The target is the gamma-butyrobetaine hydroxylase-like N-terminal domain-containing protein from Alphaproteobacteria.

Target sequence: MSSNRNKKKYPLEISYSKKNKTLTVFFSNDENYKLSAEYLRISSPSAEVQTHNPQTRLFVPGKRYVDISNIEKVGNYAIRIVFNDGHDTGIYTWEYLYELGSDFEKNWNTYTKGLEKRNLSRELG

Starting nanobody, numbered sequentially along the chain: EVQLVESGGGLVQAGGSLRLFCAASGFTVSSYPMAWLRQAPGKRREWVALITTDGSTHYADSVKDRFTISRDNAKNTVSLQMNSLKPEDTAIYFCARVYGNDLDLWGQGTQVTVSS

Structure prediction before any mutation:
Amino acid sequence: MSSNRNKKKYPLEISYSKKNKTLTVFFSNDENYKLSAEYLRISSPSAEVQTHNPQTRLFVPGKRYVDISNIEKVGNYAIRIVFNDGHDTGIYTWEYLYELGSDFEKNWNTYTKGLEKRNLSRELG
Amino acid sequence: EVQLVESGGGLVQAGGSLRLFCAASGFTVSSYPMAWLRQAPGKRREWVALITTDGSTHYADSVKDRFTISRDNAKNTVSLQMNSLKPEDTAIYFCARVYGNDLDLWGQGTQVTVSS
Repeated sequence: MSSNRNKKKYPLEISYSKKNKTLTVFFSNDENYKLSAEYLRISSPSAEVQTHNPQTRLFVPGKRYVDISNIEKVGNYAIRIVFNDGHDTGIYTWEYLYELGSDFEKNWNTYTKGLEKRNLSRELG
Repeated sequence: EVQLVESGGGLVQAGGSLRLFCAASGFTVSSYPMAWLRQAPGKRREWVALITTDGSTHYADSVKDRFTISRDNAKNTVSLQMNSLKPEDTAIYFCARVYGNDLDLWGQGTQVTVSS
């Protein structure tokens, strides 16, 4: 039986490399994840989908070269990321950042396959 | 239908106080993290305050110790008490809901103008 199930994982350090367009998150459990601006962007779907059709827009195309314009720390709770394409609604909790890091291969495969099925691309149109 | 409506904005002199209200319909405010953001002319939107479902509160450094976010579950409202107002607090203030990892629902905003 794992005794660590309830331990809270939180960042000890968050930094962004403009050169590499990557956010690095170093967690309290010594795990270190590098999250690209593109990956963060496609992981923050639009807020326009509400009650009418709850199925999310999962496959945002054309974000290969997106960059982060600003990062705001939201207390000891989350970061808010503003992207250079104007998207500013993303709230990334510590738990979500950890999930994005640990589930990258699964999430990225789902995303790229979703684009392919829809004849969409990571490239600018 | 889900909706947020802000009120309580207006003109106030520097050093004064103002209380904003955010009325929610179609959902329960205590079931989601709720936030205040603001946008001054020519500036990007910035977050101001957030209250989590468990009642924890978080503030931008620029407003910490001057602003207080609170929730009234009986009225299904969120409010922002703003004290010691400064001209740089002049902005349109928006109430927003966090659903999943996104600010998915926004009000129309209420104007706050702080004169010197």

Every structure here is a computer model, and every effect on binding is predicted from those models rather than measured.

## Candidate 1

We begin with Pro33Arg+Thr52Pro+Asn101His, an edit in each of the nanobody's CDR loops. Pro33 in CDR1 grazes the target's Tyr77, and Thr52 in CDR2 rests against it. Asn101 in CDR3 makes a backbone-to-backbone hydrogen bond with the target's Ile91 and lies against its Tyr96.

Predicted binding is much weaker, and we keep the starting design. No reliable pose emerges, so we cannot tell which edit is responsible.

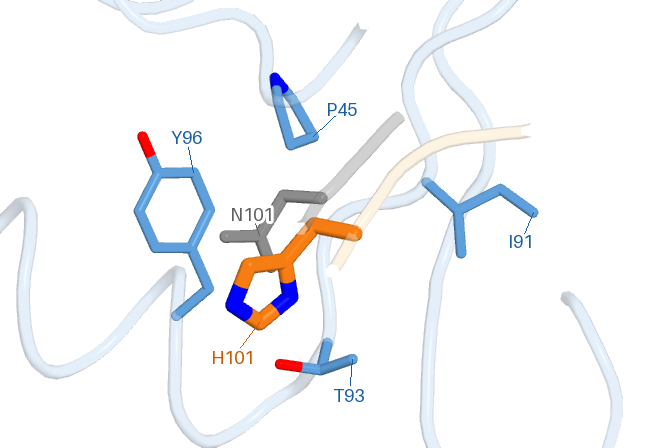
Asn101His near the target's Ile91, Thr93 and Tyr96, with the old side chain gray, the new one orange and target residues blue. The close-ups each come from a single predicted structure, whose polar contacts are dashed; some don't hold up in repeat predictions, and the text doesn't count them.

## Candidate 2

Next is Asp104Thr, in CDR3, where the aspartate only brushes the target's Ala47 and Gln50.

This candidate underperforms the start in silico. Threonine keeps just the faint contact with Ala47. The lost charge may matter, but such marginal contacts explain little.

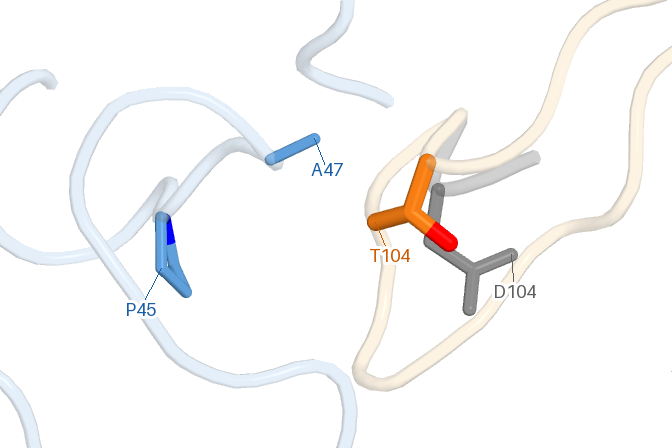
Asp104Thr beside the target's Pro45 and Ala47.

## Candidate 3

Now take Pro33Leu+Asn101Leu+Leu103Tyr. Pro33 and Asn101 sit as before, while Leu103 in CDR3 hydrogen-bonds backbone to backbone with the target's Thr89 and nestles against Thr89 and Ile91.

The result is far weaker predicted binding, with no settled pose. Tyrosine could be too bulky for the leucine's place, though the other edits are suspects too.

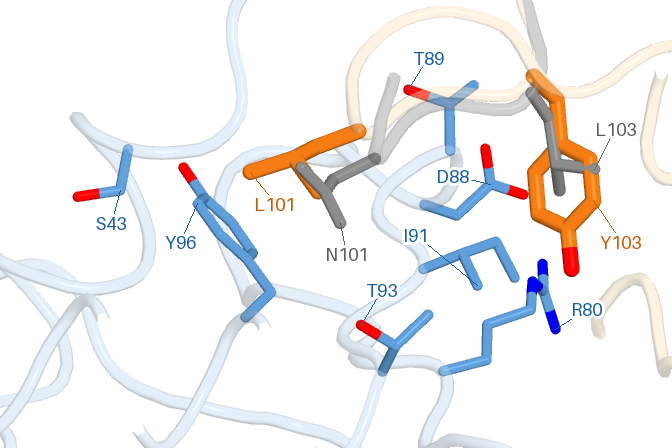
Asn101Leu+Leu103Tyr, overlaid on the earlier design's pose, near the target's Thr89, Ile91 and Tyr96.

## Candidate 4

What about Asn101His alone? Recall that the asparagine pairs its backbone with the target's Ile91 and leans on Tyr96, in a helix.

It outperforms the start in silico and becomes the running best. Histidine keeps the same partners, so perhaps its flat ring simply fits the tyrosine better. This also points to the other edits as the trouble in candidate 1.

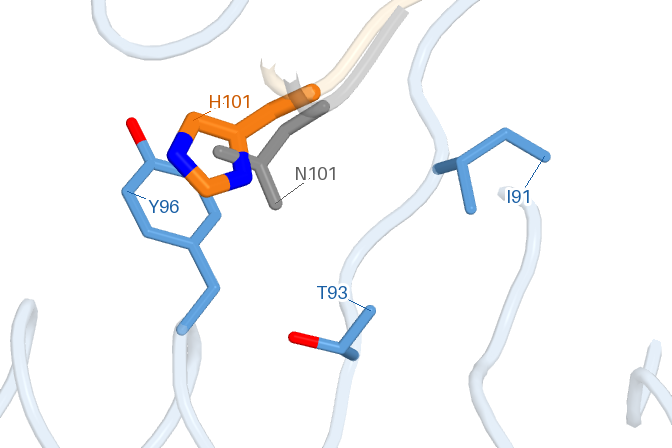
Asn101His with the target's Ile91, Thr93 and Tyr96.

## Candidate 5

On top of His101 comes Leu50Phe+Thr52Ile+Asp102Glu. In CDR2, Leu50 lies against the target's Val74 and Tyr77, and Thr52 against Tyr77. In CDR3, Asp102 now hydrogen-bonds to the target's Ser44.

Predicted binding is stronger, and all three edits carry forward. Phe50 extends to the target's Ile91 while holding Val74 and Tyr77, and Ile52 gives Tyr77 a fully nonpolar neighbor. The longer Glu102 hydrogen-bonds to both Ser44 and Thr89. A like-charge approach between the binder's Glu46 and the target's Glu72 also disappears. Any of these could help, and we cannot divide the credit.

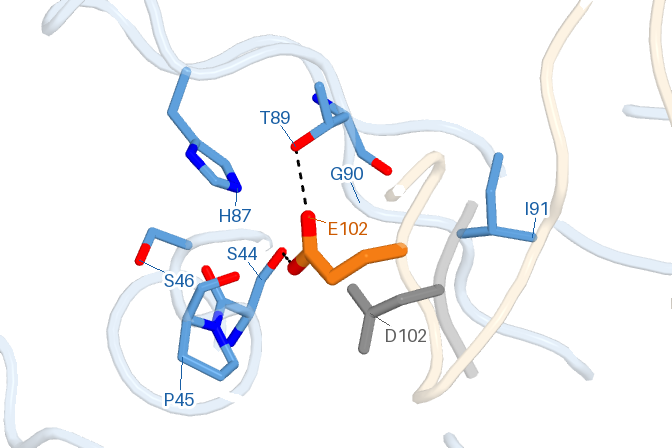
Asp102Glu among the target's Ser44, Pro45 and Thr89.

## Candidate 6

Back in CDR1, we have Pro33Tyr, replacing the proline that skims the target's Tyr77.

The candidate falls far below the running best in silico, and the model finds no dependable pose. A light contact need not mean spare room: the large ring may crowd this spot, or the loop may need proline's rigidity.

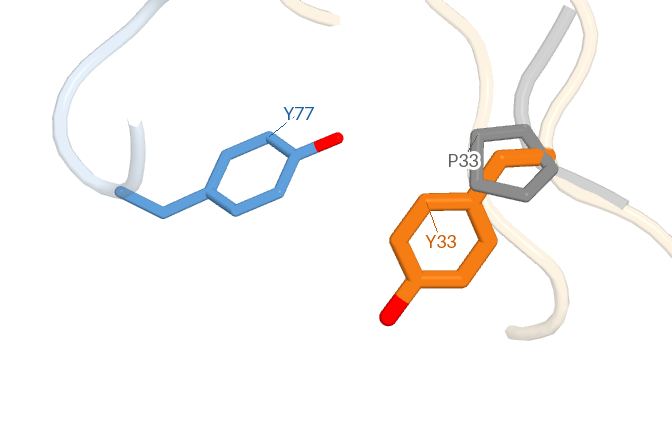
Pro33Tyr next to the target's Tyr77.

## Candidate 7

Consider Pro33Gly+Phe50Leu+Gly100Ser. Pro33 is at the edge of the target's Tyr77, Phe50 spans Val74, Tyr77 and Ile91, and Gly100 in CDR3 has no lasting partner.

Here predicted binding is weaker. Neither Gly33 nor Ser100 holds a contact, and Leu50 no longer reaches Ile91. The binder's Val98 also leaves Ile91, and its Trp47 stops pressing on the target's Glu72. Looser packing is a plausible cause, though no single edit can be blamed.

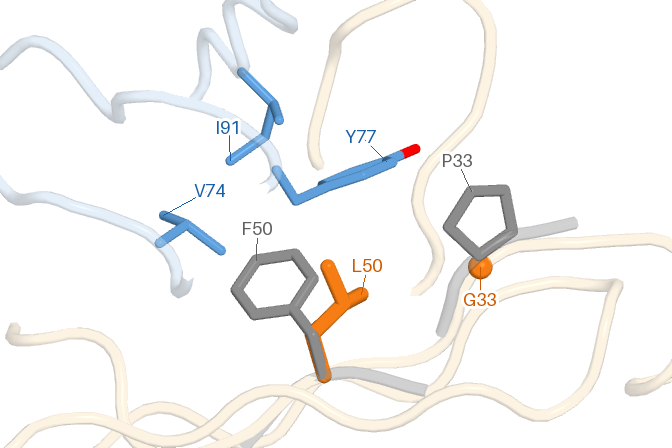
Phe50Leu+Pro33Gly by the target's Val74, Tyr77 and Ile91.

## Candidate 8

Pro33Ser puts a small polar residue in place of the proline bordering the target's Tyr77.

It underperforms the running best in silico. Serine still grazes Tyr77, and the binder's Trp47 gains a hydrogen bond to the backbone of the target's Lys73, but the binder's Val98 slips off Ile91. Since a small replacement also costs something, I suspect proline helps hold the loops in shape.

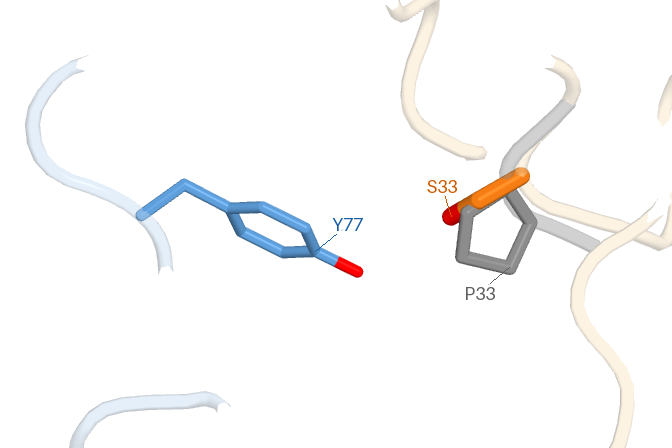
Pro33Ser beside the target's Tyr77.

## Candidate 9

We move to Ile52Tyr+His58Gln+Glu102Asn. Ile52 touches the target's Tyr77, His58 in CDR2 covers Val74, Gly75 and Tyr77, and Glu102 hydrogen-bonds to Ser44 and Thr89.

Predicted binding comes out much weaker, without a trustworthy pose. Added bulk at 52, the missing ring at 58 and a shorter, neutral residue at 102 could each contribute.

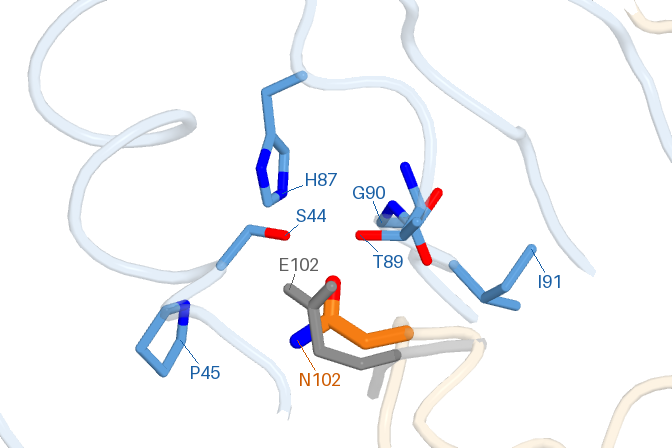
Glu102Asn, overlaid on the earlier design's pose, near the target's Ser44 and Thr89.

## Candidate 10

With Glu102Leu, a nonpolar side chain replaces the glutamate that links the target's Ser44 and Thr89.

The modelled binding is weaker. Leucine spreads across the target's Ser44, Pro45, Ser46, Ala47 and Thr89, but the hydrogen bonds are gone. Notice that broader contact does not compensate, probably because these hydroxyl-bearing loop residues favor a hydrogen-bond acceptor.

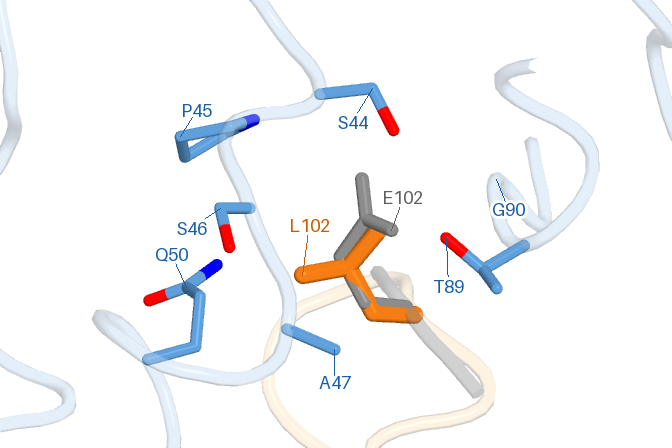
Glu102Leu among the target's Ser44, Pro45, Ser46, Ala47 and Thr89.

## Candidate 11

One position along is Leu103Gln. The leucine sits against the target's Thr89 and Ile91, with its backbone bonded to that of Thr89.

In silico, this underperforms by a wide margin, and no convincing pose remains. Glutamine could in principle make the same backbone bond, so the likely problem is a polar amide where nonpolar packing is needed.

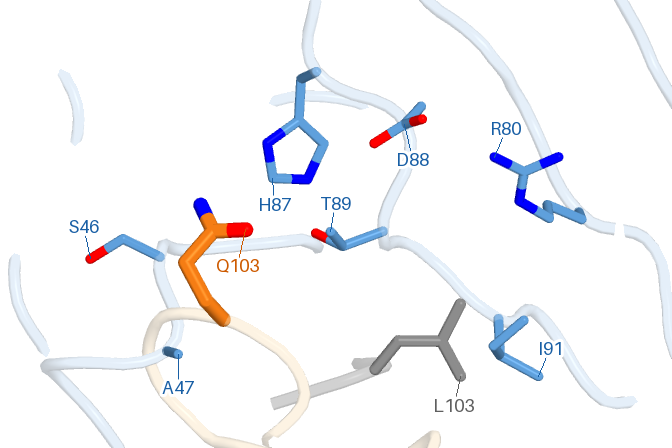
Leu103Gln, overlaid on the earlier design's pose, near the target's Arg80, Thr89 and Ile91.

## Candidate 12

Now we look at Pro33Glu+Leu103Gln+Asp104Phe. Leu103 rests on the target's Thr89 and Ile91, while Pro33 brushes Tyr77 and Asp104 brushes Ala47 and Gln50.

Predicted binding is far weaker, and the pose is unresolved. Leu103Gln did that by itself, so we learn little about its companions.

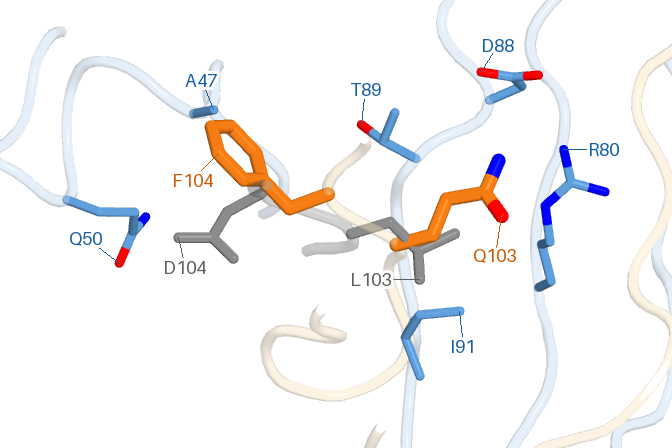
Asp104Phe+Leu103Gln, overlaid on the earlier design's pose, near the target's Ala47, Gln50, Thr89 and Ile91.

## Candidate 13

The edits here are Ile52Phe+His101Ile+Glu102Lys. Ile52 meets the target's Tyr77, His101 engages Ile91 and Tyr96, and Glu102 bonds to Ser44 and Thr89.

This combination greatly underperforms in silico and yields no credible pose. Lysine reverses the charge at 102 and cannot accept hydrogen bonds as glutamate does, but the changes in shape at 52 and 101 might be just as costly.

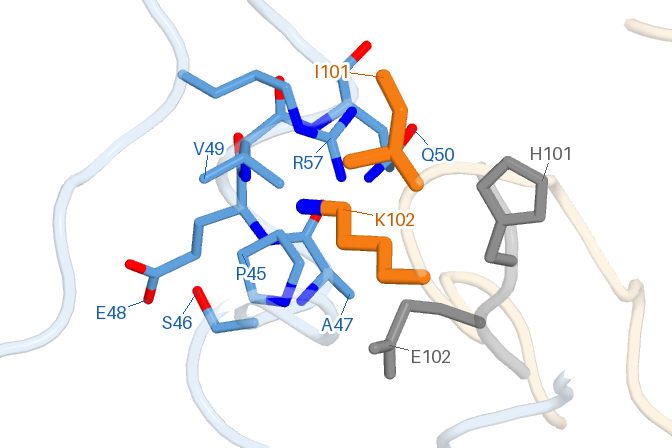
Glu102Lys+His101Ile, overlaid on the earlier design's pose, near the target's Pro45, Ser46, Ala47 and Gln50.

## Candidate 14

His101Tyr enlarges the ring that lies against the target's Tyr96, at the residue whose backbone pairs with Ile91.

Predicted binding is much weaker. Yet the tyrosine keeps both interactions and adds the target's Thr93, while the binder's Val98 loses touch with Ile91. The bigger ring may nudge CDR3 out of place, although the contacts hardly account for so large a drop.

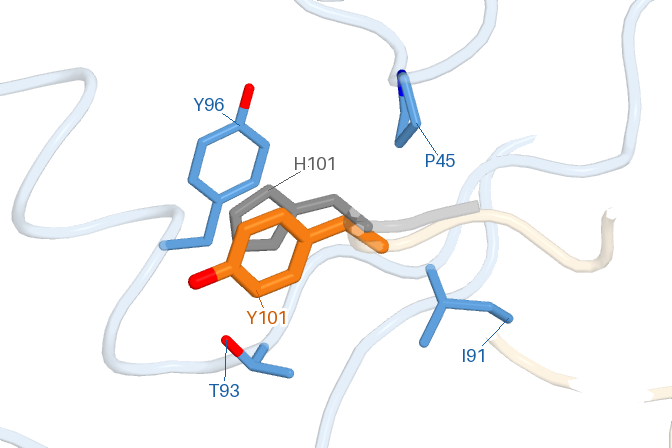
His101Tyr with the target's Ile91, Thr93 and Tyr96.

## Candidate 15

Next comes His58Tyr+Tyr99Lys+Gly100Tyr. His58 lies over the target's Val74, Gly75 and Tyr77. In CDR3, Tyr99 just reaches the target's Gln50, and Gly100 has no regular contact.

Predicted binding is about the same, so the running best stays. Tyr58 keeps the histidine's partners, Lys99 still skims Gln50, and Tyr100 picks up the target's Thr51 and His52. Either the new contacts are worth little, or gains and losses cancel.

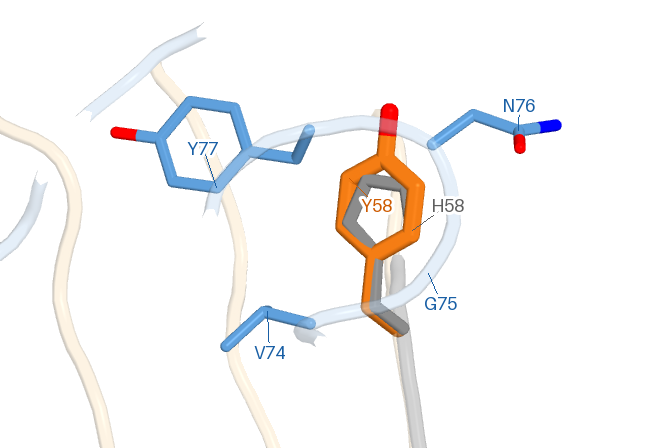
His58Tyr over the target's Val74, Gly75, Asn76 and Tyr77.

## Candidate 16

We then take Tyr99Lys separately, changing the residue that faintly touches the target's Gln50.

In silico it is level with the running best, and it is not adopted. Lysine makes no persistent contact, which suggests this side chain contributes little to the interface.

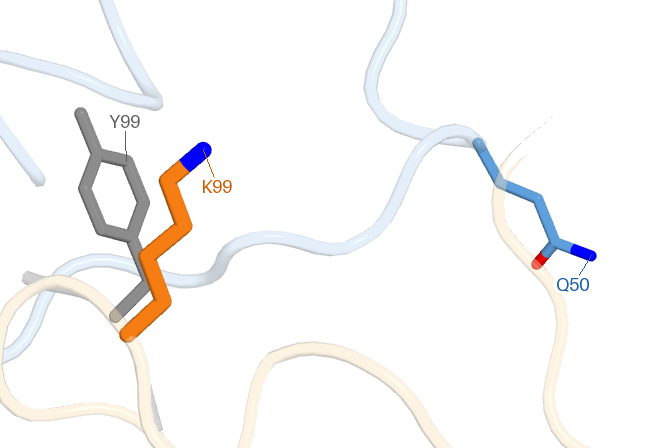
Tyr99Lys near the target's Gln50.

## Candidate 17

Ile52Phe, by itself, swaps the isoleucine against the target's Tyr77 for an aromatic ring.

We get far weaker predicted binding and no well-defined pose. Threonine and isoleucine, both compact and branched near the backbone, are accommodated here, so phenylalanine is probably the wrong size or shape. This edit could have been enough to sink candidate 13.

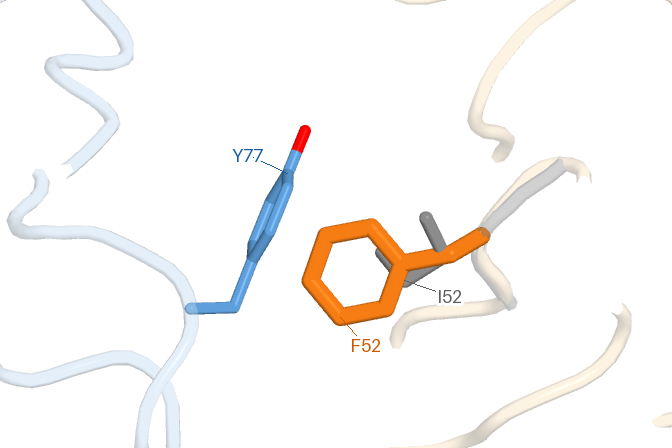
Ile52Phe, overlaid on the earlier design's pose, beside the target's Tyr77.

## Candidate 18

His58Phe changes the ring covering the target's Val74, Gly75 and Tyr77.

This candidate outperforms the running best in silico and replaces it. The partners are unchanged, so the gain plausibly comes from a less polar ring on a largely nonpolar patch. Tyrosine brought no net gain in candidate 15, but its hydroxyl and the accompanying edits cloud that comparison.

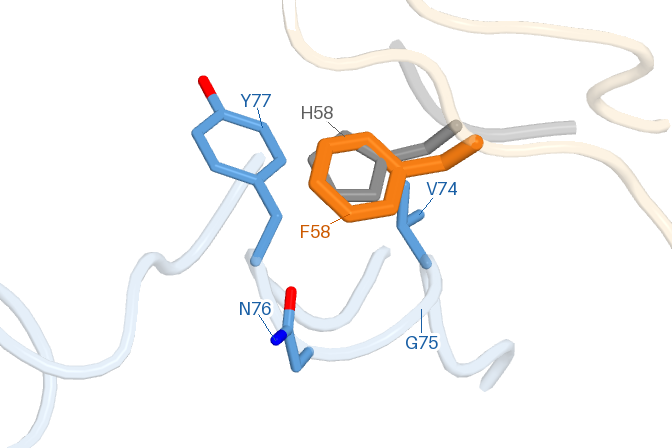
His58Phe over the target's Val74, Gly75, Asn76 and Tyr77.

That makes candidate 18 the best design overall, carrying Leu50Phe+Thr52Ile+His58Phe+Asn101His+Asp102Glu. Its predicted binding is much stronger than the start's, with moderate confidence in the modelled interface.

Final sequence: EVQLVESGGGLVQAGGSLRLFCAASGFTVSSYPMAWLRQAPGKRREWVAFIITDGSTFYADSVKDRFTISRDNAKNTVSLQMNSLKPEDTAIYFCARVYGHELDLWGQGTQVTVSS

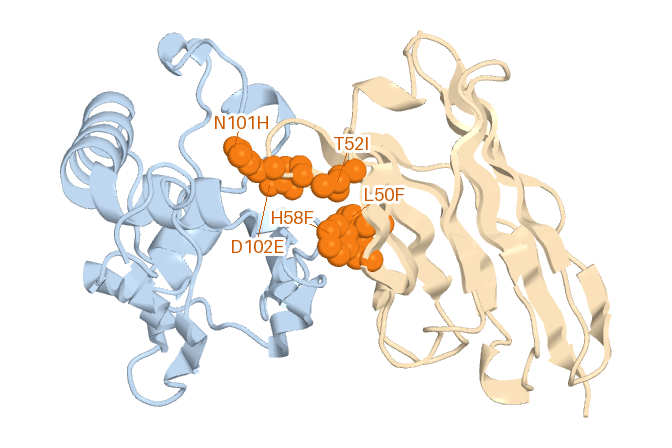
The final complex, with the target pale blue, the binder pale orange and side chains that differ from the start as orange spheres.

So what does this target want? Over its Val74, Tyr77 and Ile91, the predictions favor nonpolar cover: phenylalanine at binder positions 50 and 58, a compact isoleucine at 52, and proline kept at 33. Remember that Phe50 and Ile52 earned their places only as part of a group.

Along the target's Thr89 and Ile91, they favor backbone pairing with CDR3. That goes with a modest histidine ring at 101 against Tyr96, a hydrogen-bonding glutamate at 102 for Ser44 and Thr89, and a nonpolar leucine at 103.

The binder's framework also takes part, though it was never edited. Arg45 forms a salt bridge with the target's Asp88, Trp47 lies along Glu72 to Val74, and Trp106 rests on Thr89.

The predictions argue against replacing Pro33, placing large aromatics at 52 or 101, giving up the hydrogen bonds at 102, putting glutamine at 103, or trading Asp104 for threonine. Position 99 looks more forgiving. Above all, they favor side chains whose shape and polarity suit their neighbors over ones that merely touch more of the target.